A glycine ended the target chain, just past a helix whose last turns were rich in hydrophobic side chains. That helix, a neighboring one and a stretch near the N-terminus formed the site for an antibody Fv designed against a phage tail assembly protein from Zooshikellaceae. All structures and binding outcomes here were predicted, and none was measured.

Target: MTTLNTVELKEPITRGKKTLDKISLREPRAGELRGLELMSIVRMDVNSLRILLPRISELNANEVDQLHPADLTKLASEITVFLAG

Starting Fv: VH: QVQLVQSGAEVKKPGASVKVSCRASGYNIADFANSWVRQAPGQGLEWMGWIKRSFGLIDYSQKLQGRVTMTTDTSTNTVYMELRTLQSDDTAVYYCARLVFPRPGMTPEQAMNVWGQGTTVTVSS VL: DVVMTQSPLSLPVTLGQPASISCRSSQSLALGGGDSLLNWFQQGPGQSPRRLIYKGSNRASGVPDRFSGSGSGTDFTLKISRVEAEDVGVYYCMQLLGGRRTFGGGTKVEIK

Computed backbone of the complex, before any changes:
């Protein structure tokens, strides 16, 4: 079991009839990081996060587009913690 | 055991540069971010930046951006911090640190935070 | 950048009594599940700092259980249930929102 860090969303997003109010992140592996500049993730580049988050969470790219900026920042911060080692 | 040992004290004149070394033992510097923190006399801790070369990650505090450079030498397992264009208010103790968030699967040694002993840099005219 | 404000700046305490240190951030650091993007550090006189608390409330290995962290959102508290002589020093919070870190200004704990 890799313990996933769960991030509670300030503003939940809509998925069909349901809402997502919590996002579970797993630690990215080399395959999920492919094609990404990792400093872009640390600097919270939205395009890079839009690519990475669907690879390591239950979000799809359209759902990443719906995130409140504060929630995106929290998710990026957790990823930065993973990358720091 | 995990250890960080820093270079000795330095006295510099305004306008000069200083390069402080931080040699790690008990782990490979490529595997963890190394951070630099300074403390002016009688003042609080000031985060300067961090580096993790295996991922090409380097970030500096906004205040020091443009004056600070952090590098590594994997052959000696050493991290360096260079601060340029020194002024008197750069007088401080400079610490290197390995600041780790514990995660499942880490050994106790991998999860611990480790600080160097500090390097006093004095900038005097 | 996230601004971190600590209070009080100085906290004289009688040995064996509790101490409470406050840290406030300019932005929410909450992660959910009781975790936060916040660490607490302790620096004894003449010593390098050490981490006491990570993710808001998690005690680091080797830290006595008299230390506890709490709070969420923007307001955080470090408590020492019974101050001992070795607890003298300056305590700092540090935020981890994004890639850049910011320490609070510090709280000096001293025995009166």
């Amino acid at each position: 079991m890799t313990t996933l860090n769960t991030v509670e969303l300030k503003e939940p997003i809509t998925r069909g009839k349901k809402t997502l109010d919590k996002i579970s992140l797993r630690e990215p592996r080399a395959g999920e990081l492919r094609g990404l500049e990792l400093m872009s993730i640390v600097r919270m580049d939205v395009n890079s996060l839009r690519i990475l988050l669907p690879r390591i969470s239950e979000l799809n790219a359209n759902e990443v587009d719906q995130l409140h900026p504060a929630d995106l920042t929290k998710l990026a911060s957790e990823i930065t913690v993973f990358l720091a080692g | 055991q995990v250890q960080l040992v820093q270079s000795g004290a330095e006295v510099k004149k305004p306008g000069a540069s200083v390069k402080v070394s931080c040699r790690a033992s008990g782990y490979n510097i490529a595997d963890f971010a190394n951070s630099w923190v300074r403390q002016a006399p009688g003042q609080g801790l000031e985060w300067m930046g961090w580096i993790k070369r295996s991922f090409g990650l380097i970030d500096y505090s906004q205040k020091l951006q443009g004056r600070v450079t952090m590098t590594t030498d994997t052959s000696t397992n050493t991290v360096y911090m260079e601060l340029r264009t020194l002024q008197s208010d750069d007088t401080a103790v400079y610490y290197c640190a390995r600041l780790v968030f514990p995660r499942p699967g880490m050994t106790p040694e991998q999860a611990m935070n480790v600080w160097g002993q500090g390097t006093t840099v004095t900038v005097s005219s | 950048d996230v601004v971190m404000t600590q209070s009080p700046l100085s906290l004289p305490v009688t040995l064996g009594q509790p101490a409470s240190i406050s840290c406030r951030s300019s932005q929410s650091l909450a992660l959910g599940g009781g975790d936060s993007l916040l660490n607490w550090f302790q620096q004894g006189p003449g010593q390098s700092p050490r981490r006491l608390i990570y993710k808001g409330s998690n005690r680091a290995s080797g830290v006595p259980d008299r230390f506890s962290g709490s709070g969420s959102g923007t307001d955080f508290t470090l408590k020492i249930s019974r101050v001992e002589a070795e607890d003298v020093g300056v305590y700092y919070c540090m935020q981890l929102l994004g890639g850049r870190r910011t320490f609070g200004g510090g709280t000096k704990v001293e025995i009166k």

Heavy- and light-chain residues carry the prefixes H: and L:, and target residues carry none. Numbering is sequential along each chain rather than following an antibody scheme. Each round was compared with the parent sequence, the best design up to that point.

## Round 1

H:M112K changed a CDR-H3 residue with no steady target contact. The variant ranked better and became the parent sequence. The lysine also stayed clear of the target, and H:W50 lost contact with V42, so the contacts did not explain the gain.

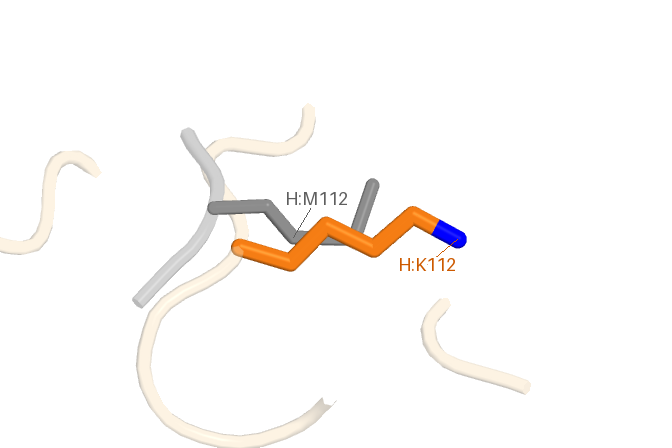
H:M112K, with no target residue near enough to draw; close-ups show the old side chain in gray, the new in orange and target residues in blue. The close-ups each come from a single predicted structure, whose polar contacts are dashed; only those that persist from model to model count as bonds in the text.

## Round 2

In H:A33S + L:G32S, the CDR-H1 alanine had rested against A84 and hydrogen-bonded to it backbone to backbone, while the CDR-L1 glycine had grazed T6 and E8. The pair was computed to be favorable and was kept. The pose shifted, with H:S33 bonding to the A84 backbone and L:S32 bonding to N5 and E78 and lying against V7. Those polar links may have helped, though neither mutation was isolated.

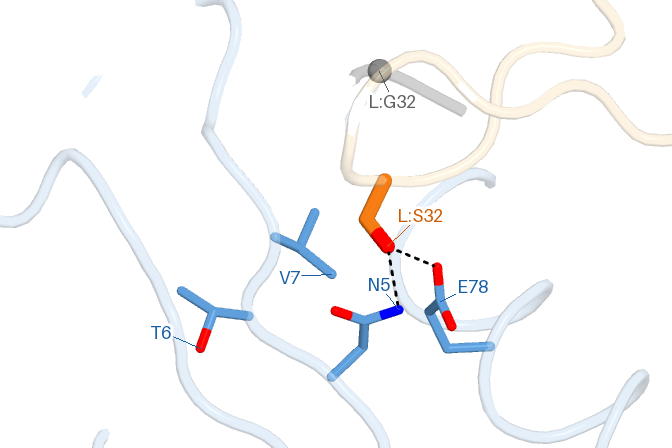
L:G32S near N5, T6, V7 and E78, with the old binder laid onto the new pose.

## Round 3

H:D59Y replaced a CDR-H2 aspartate that touched M39 and formed a salt bridge with R43. It ranked worse and was dropped. Tyrosine reached M39 and V42, but the added nonpolar contact apparently could not make up for the missing charge pair.

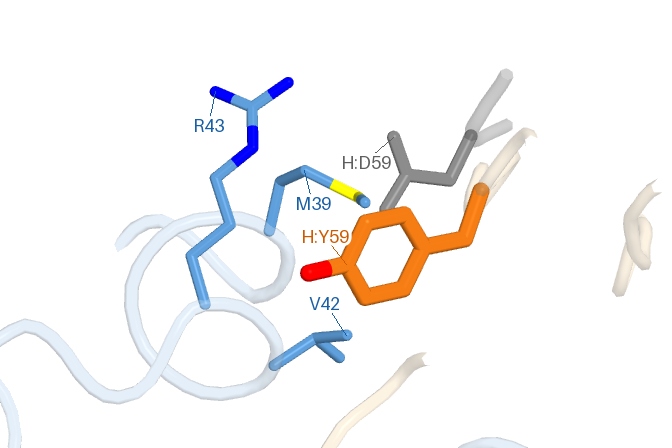
H:D59Y beside M39, V42 and R43.

## Round 4

H:L57F enlarged a CDR-H2 leucine nestled among L38, M39, V42 and L83. The result was computed to be unfavorable, and the leucine stayed. Phenylalanine kept these neighbors and added A84, so lost contacts were not the explanation. The rigid ring may have fitted the patch less comfortably.

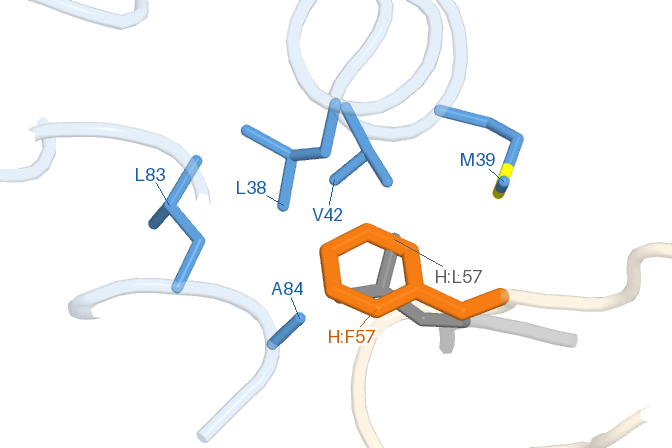
H:L57F among L38, M39, V42, L83 and A84.

## Round 5

H:F55G + H:D59S + L:L97I altered the phenylalanine against L83, the aspartate paired with R43, and a CDR-L3 leucine that brushed M44, T73 and S77. The variant ranked far worse and was discarded. It could not be placed reliably on the target. Removing both a hydrophobic contact and the salt bridge plausibly left CDR-H2 with too little grip.

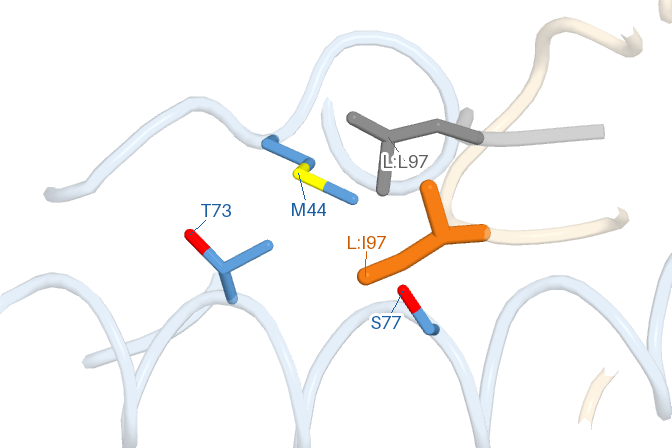
L:L97I with M44, T73 and S77.

## Round 6

H:D59Y + H:R103V + L:R101L revisited the partner of R43, along with a CDR-H3 arginine lying against V81 and F82 and a CDR-L3 arginine bonded to the A84 backbone. This set was computed to be highly unfavorable and was rejected. No dependable binding geometry emerged. H:D59Y had cost less alone, suggesting that one or both arginine replacements added to the damage.

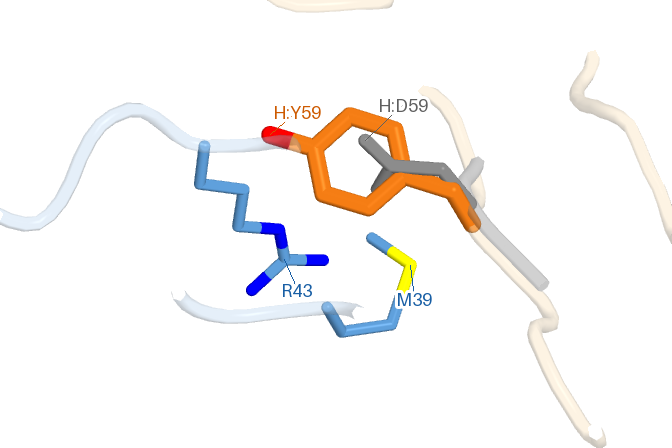
H:D59Y near M39 and R43, with the variant laid onto the earlier design's pose.

## Round 7

In H:K52R + L:L96F, the CDR-H2 lysine had hydrogen-bonded to the L83 backbone, and the CDR-L3 leucine had no consistent contact. The pair ranked better and was carried forward. H:R52 bonded to the backbones of both F82 and L83, while L:F96 covered V81, A84 and G85. Arginine suits the exposed carbonyls at a helix end, and a ring suits the nonpolar surface beside them, so either could have contributed.

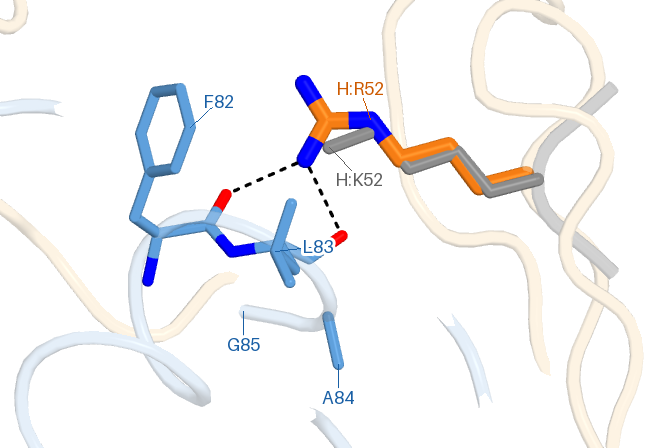
H:K52R near F82, L83, A84 and G85.

## Round 8

H:N28T + H:T107S + H:A111R changed CDR-H1 and CDR-H3 residues that made no lasting contact with the target. The ranking was essentially unchanged, and the parent sequence stood. The replacements also stayed out of the interface, which probably explained the indifference.

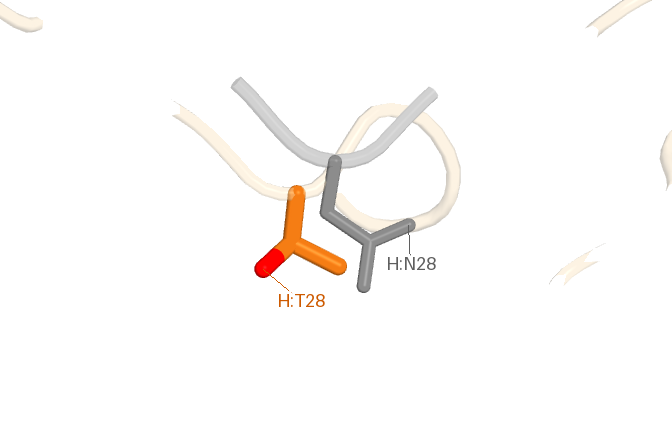
H:N28T, with no target residue close enough to draw.

## Round 9

H:R52Q + L:L97F exchanged the arginine bonded to F82 and L83 and the leucine now resting on M44. The variant ranked about level and was not adopted. Glutamine lost the hydrogen bonds, while phenylalanine touched both M44 and T73. Either a loss and a gain cancelled, or neither mattered much.

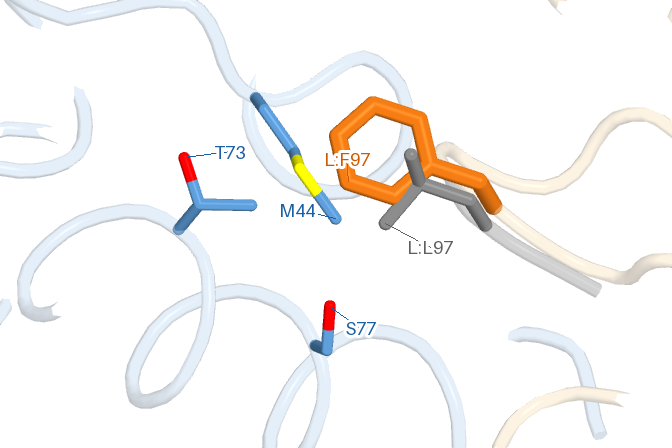
L:L97F beside M44, T73 and S77.

## Round 10

L:A30W + L:G99M enlarged a CDR-L1 alanine that skimmed K74 and a CDR-L3 glycine at the fringe of V42, T80 and A84. The pair ranked far worse and was set aside. Tryptophan met E8 and K74, and methionine met M39, V42 and R43. However, H:F101 lost G85, H:R103 lost V81 and L:L31 lost S77, as though the added bulk had pushed the Fv away from the final helix.

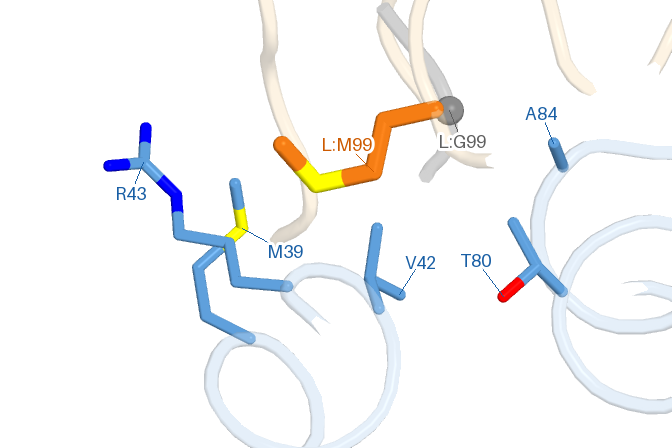
L:G99M among M39, V42, R43, T80 and A84.

## Round 11

H:M106L + L:S32G + L:R101Y changed a noncontacting CDR-H3 methionine, the serine engaging N5, V7 and E78, and the arginine bonded to A84. The combination was computed to be favorable and became the parent sequence. Neither H:L106 nor L:Y101 held a target contact, while L:G32 kept the backbone hydrogen bond to E78. L:A30 settled against K74 and L:L37 against S77, so a better-seated CDR-L1 may have outweighed the lost bonds. The serine side chain was evidently dispensable in this setting.

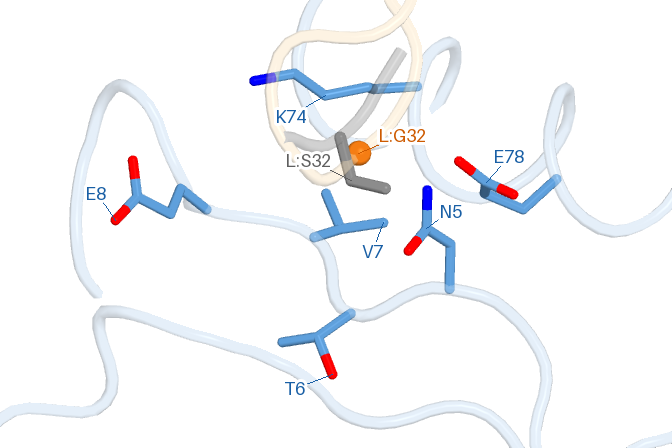
L:S32G near N5, T6, V7, E8, K74 and E78.

## Round 12

H:L57R + L:G32R + L:R100H replaced the leucine against L38 and M39, the glycine bonded to E78, and a CDR-L3 arginine lying against the like-charged R43. The variant ranked far worse and was abandoned. Its placement was too uncertain to read contacts from. Long, charged side chains in a hydrophobic patch and at a close-fitting glycine were plausible causes.

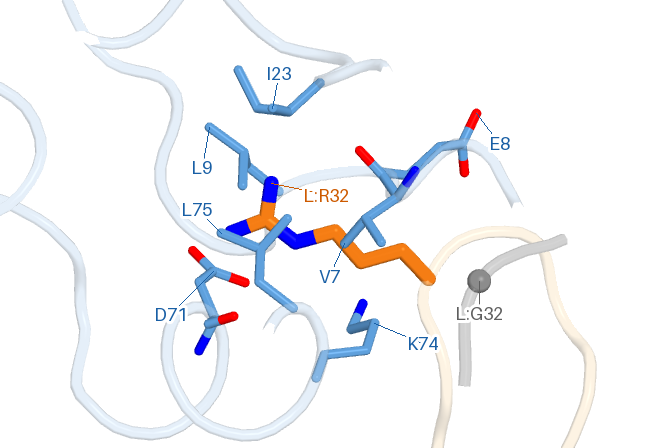
L:G32R near V7, E8, L9, I23, D71, K74 and L75, with the variant laid onto the earlier design's pose.

## Round 13

H:R52I + L:G32Y + L:G33N altered the arginine bonded to F82 and L83 and the adjacent glycines whose backbones bonded to E78 and T6. The set was computed to be strongly unfavorable and was not kept. Isoleucine merely touched A84, and H:S33 lost its bond there. Tyrosine lay against V7 and retained the E78 bond, but asparagine only grazed T6. Losing backbone links at both ends of the target probably hurt.

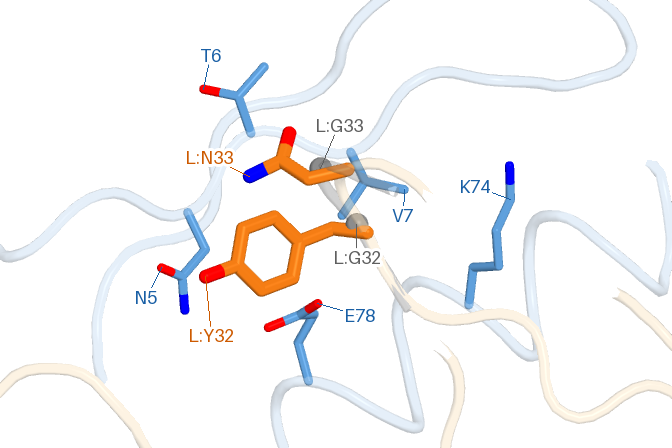
L:G32Y + L:G33N near N5, T6, V7, K74 and E78.

## Round 14

H:F55W + L:G32I enlarged the ring against L83 and the glycine bonded to E78. This pair ranked far worse, leaving the parent sequence in place. Tryptophan reached F82 as well as L83. Isoleucine contacted N5, V7, K74 and E78 but lost the backbone bond. Its branched side chain may have distorted the loop, although the tryptophan could have shared the blame.

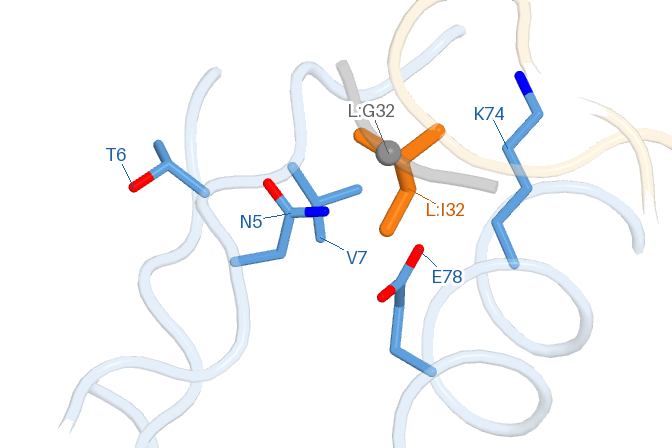
L:G32I among N5, T6, V7, K74 and E78.

## Round 15

H:L99Y + L:L31G + L:R100Y changed a CDR-H3 leucine just reaching G85, the CDR-L1 leucine against S77 and E78, and the arginine beside R43. The combination was computed to be very unfavorable and was dropped. H:Y99 still only brushed G85, L:G31 made slight contact with K74 and S77, and L:Y100 came away from the target. The lost packing probably outweighed any relief of charge repulsion.

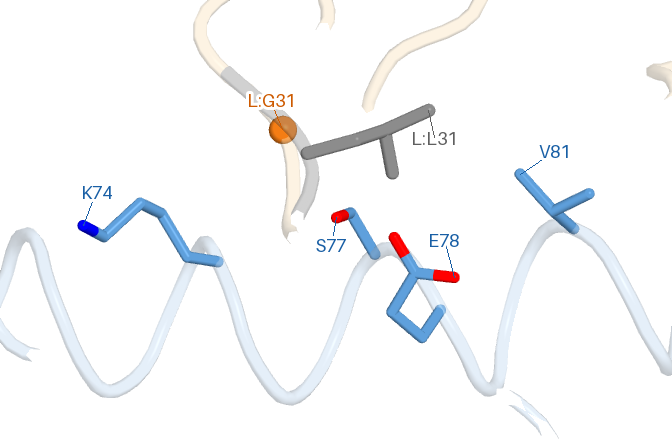
L:L31G near K74, S77, E78 and V81.

## Round 16

L:G33P replaced the glycine that hydrogen-bonded to T6, backbone to backbone. It ranked worse, and the glycine was retained. Proline only skimmed T6 and E8. With no amide hydrogen and a restricted backbone, it was likely unable to sustain that bond.

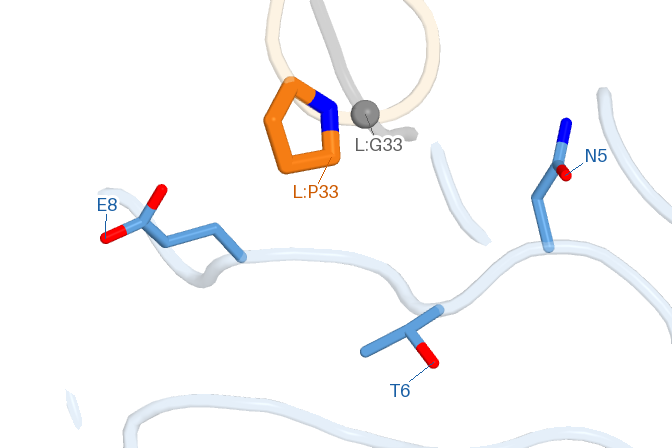
L:G33P beside N5, T6 and E8.

## Round 17

L:L97D put an acid in place of the leucine resting on M44. The mutation ranked far worse and was rejected. Aspartate scarcely reached M44, and L:L37 lost contact with S77. A short, charged side chain probably suited the nonpolar methionine poorly, consistent with phenylalanine having been tolerated here in round 9.

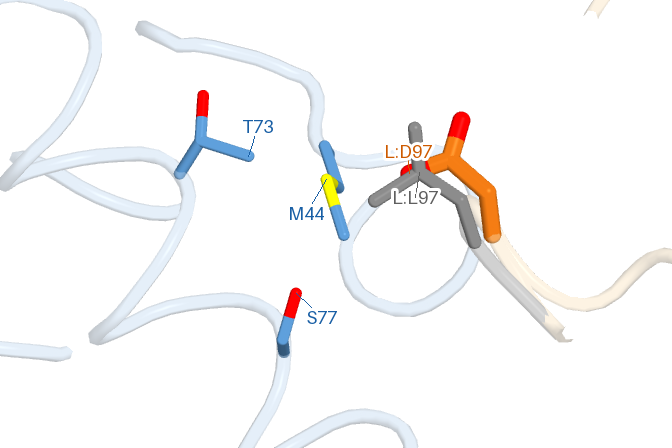
L:L97D near M44, T73 and S77.

## The final design

The best design came from round 11. It ranked far better than the start and had a confidently predicted interface. It carried H:A33S + H:K52R + H:M106L + H:M112K + L:L96F + L:R101Y, with L:32 back at glycine.

Final Fv: VH: QVQLVQSGAEVKKPGASVKVSCRASGYNIADFSNSWVRQAPGQGLEWMGWIRRSFGLIDYSQKLQGRVTMTTDTSTNTVYMELRTLQSDDTAVYYCARLVFPRPGLTPEQAKNVWGQGTTVTVSS VL: DVVMTQSPLSLPVTLGQPASISCRSSQSLALGGGDSLLNWFQQGPGQSPRRLIYKGSNRASGVPDRFSGSGSGTDFTLKISRVEAEDVGVYYCMQFLGGRYTFGGGTKVEIK

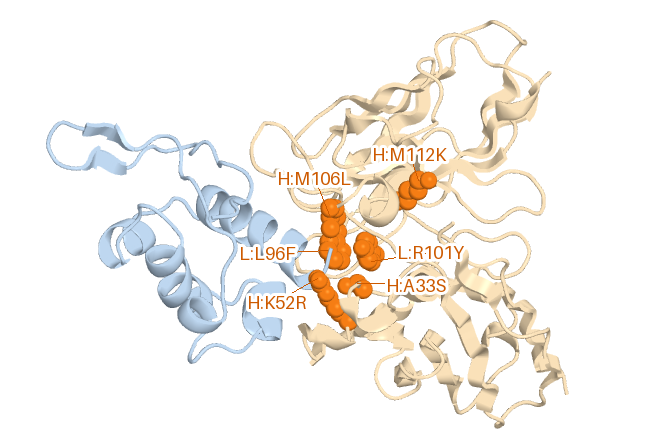
The whole final complex, with the target in pale blue, the binder in pale orange and side chains differing from the start as orange spheres.

## What the predictions favored

Around the target's C-terminus, the predictions favored hydrogen-bond donors beside aromatic rings. H:S33 and H:R52 bonded to the backbone of F82, L83 and A84, while H:W50, H:F55, H:F101 and L:F96 covered V81, L83, A84 and G85. Most of this support came from combined mutations, and round 9 left the need for H:R52 open.

On the neighboring helix, single mutations gave clearer guidance: leucine over phenylalanine at H:57 against L38 and M39, aspartate over tyrosine at H:59 opposite R43, and a hydrophobic side chain over an acid at L:97 against M44.

In CDR-L1, the favored designs kept L:L31 against S77 and E78, glycine or serine at L:32, and glycine at L:33, allowing backbone bonds to E78 and T6. The predictions argued against proline at L:33 and, less directly, against bulk at L:30, L:32 or L:99. Extra contacts were a poor trade when they came at the expense of the salt bridge or the close fit of these loops.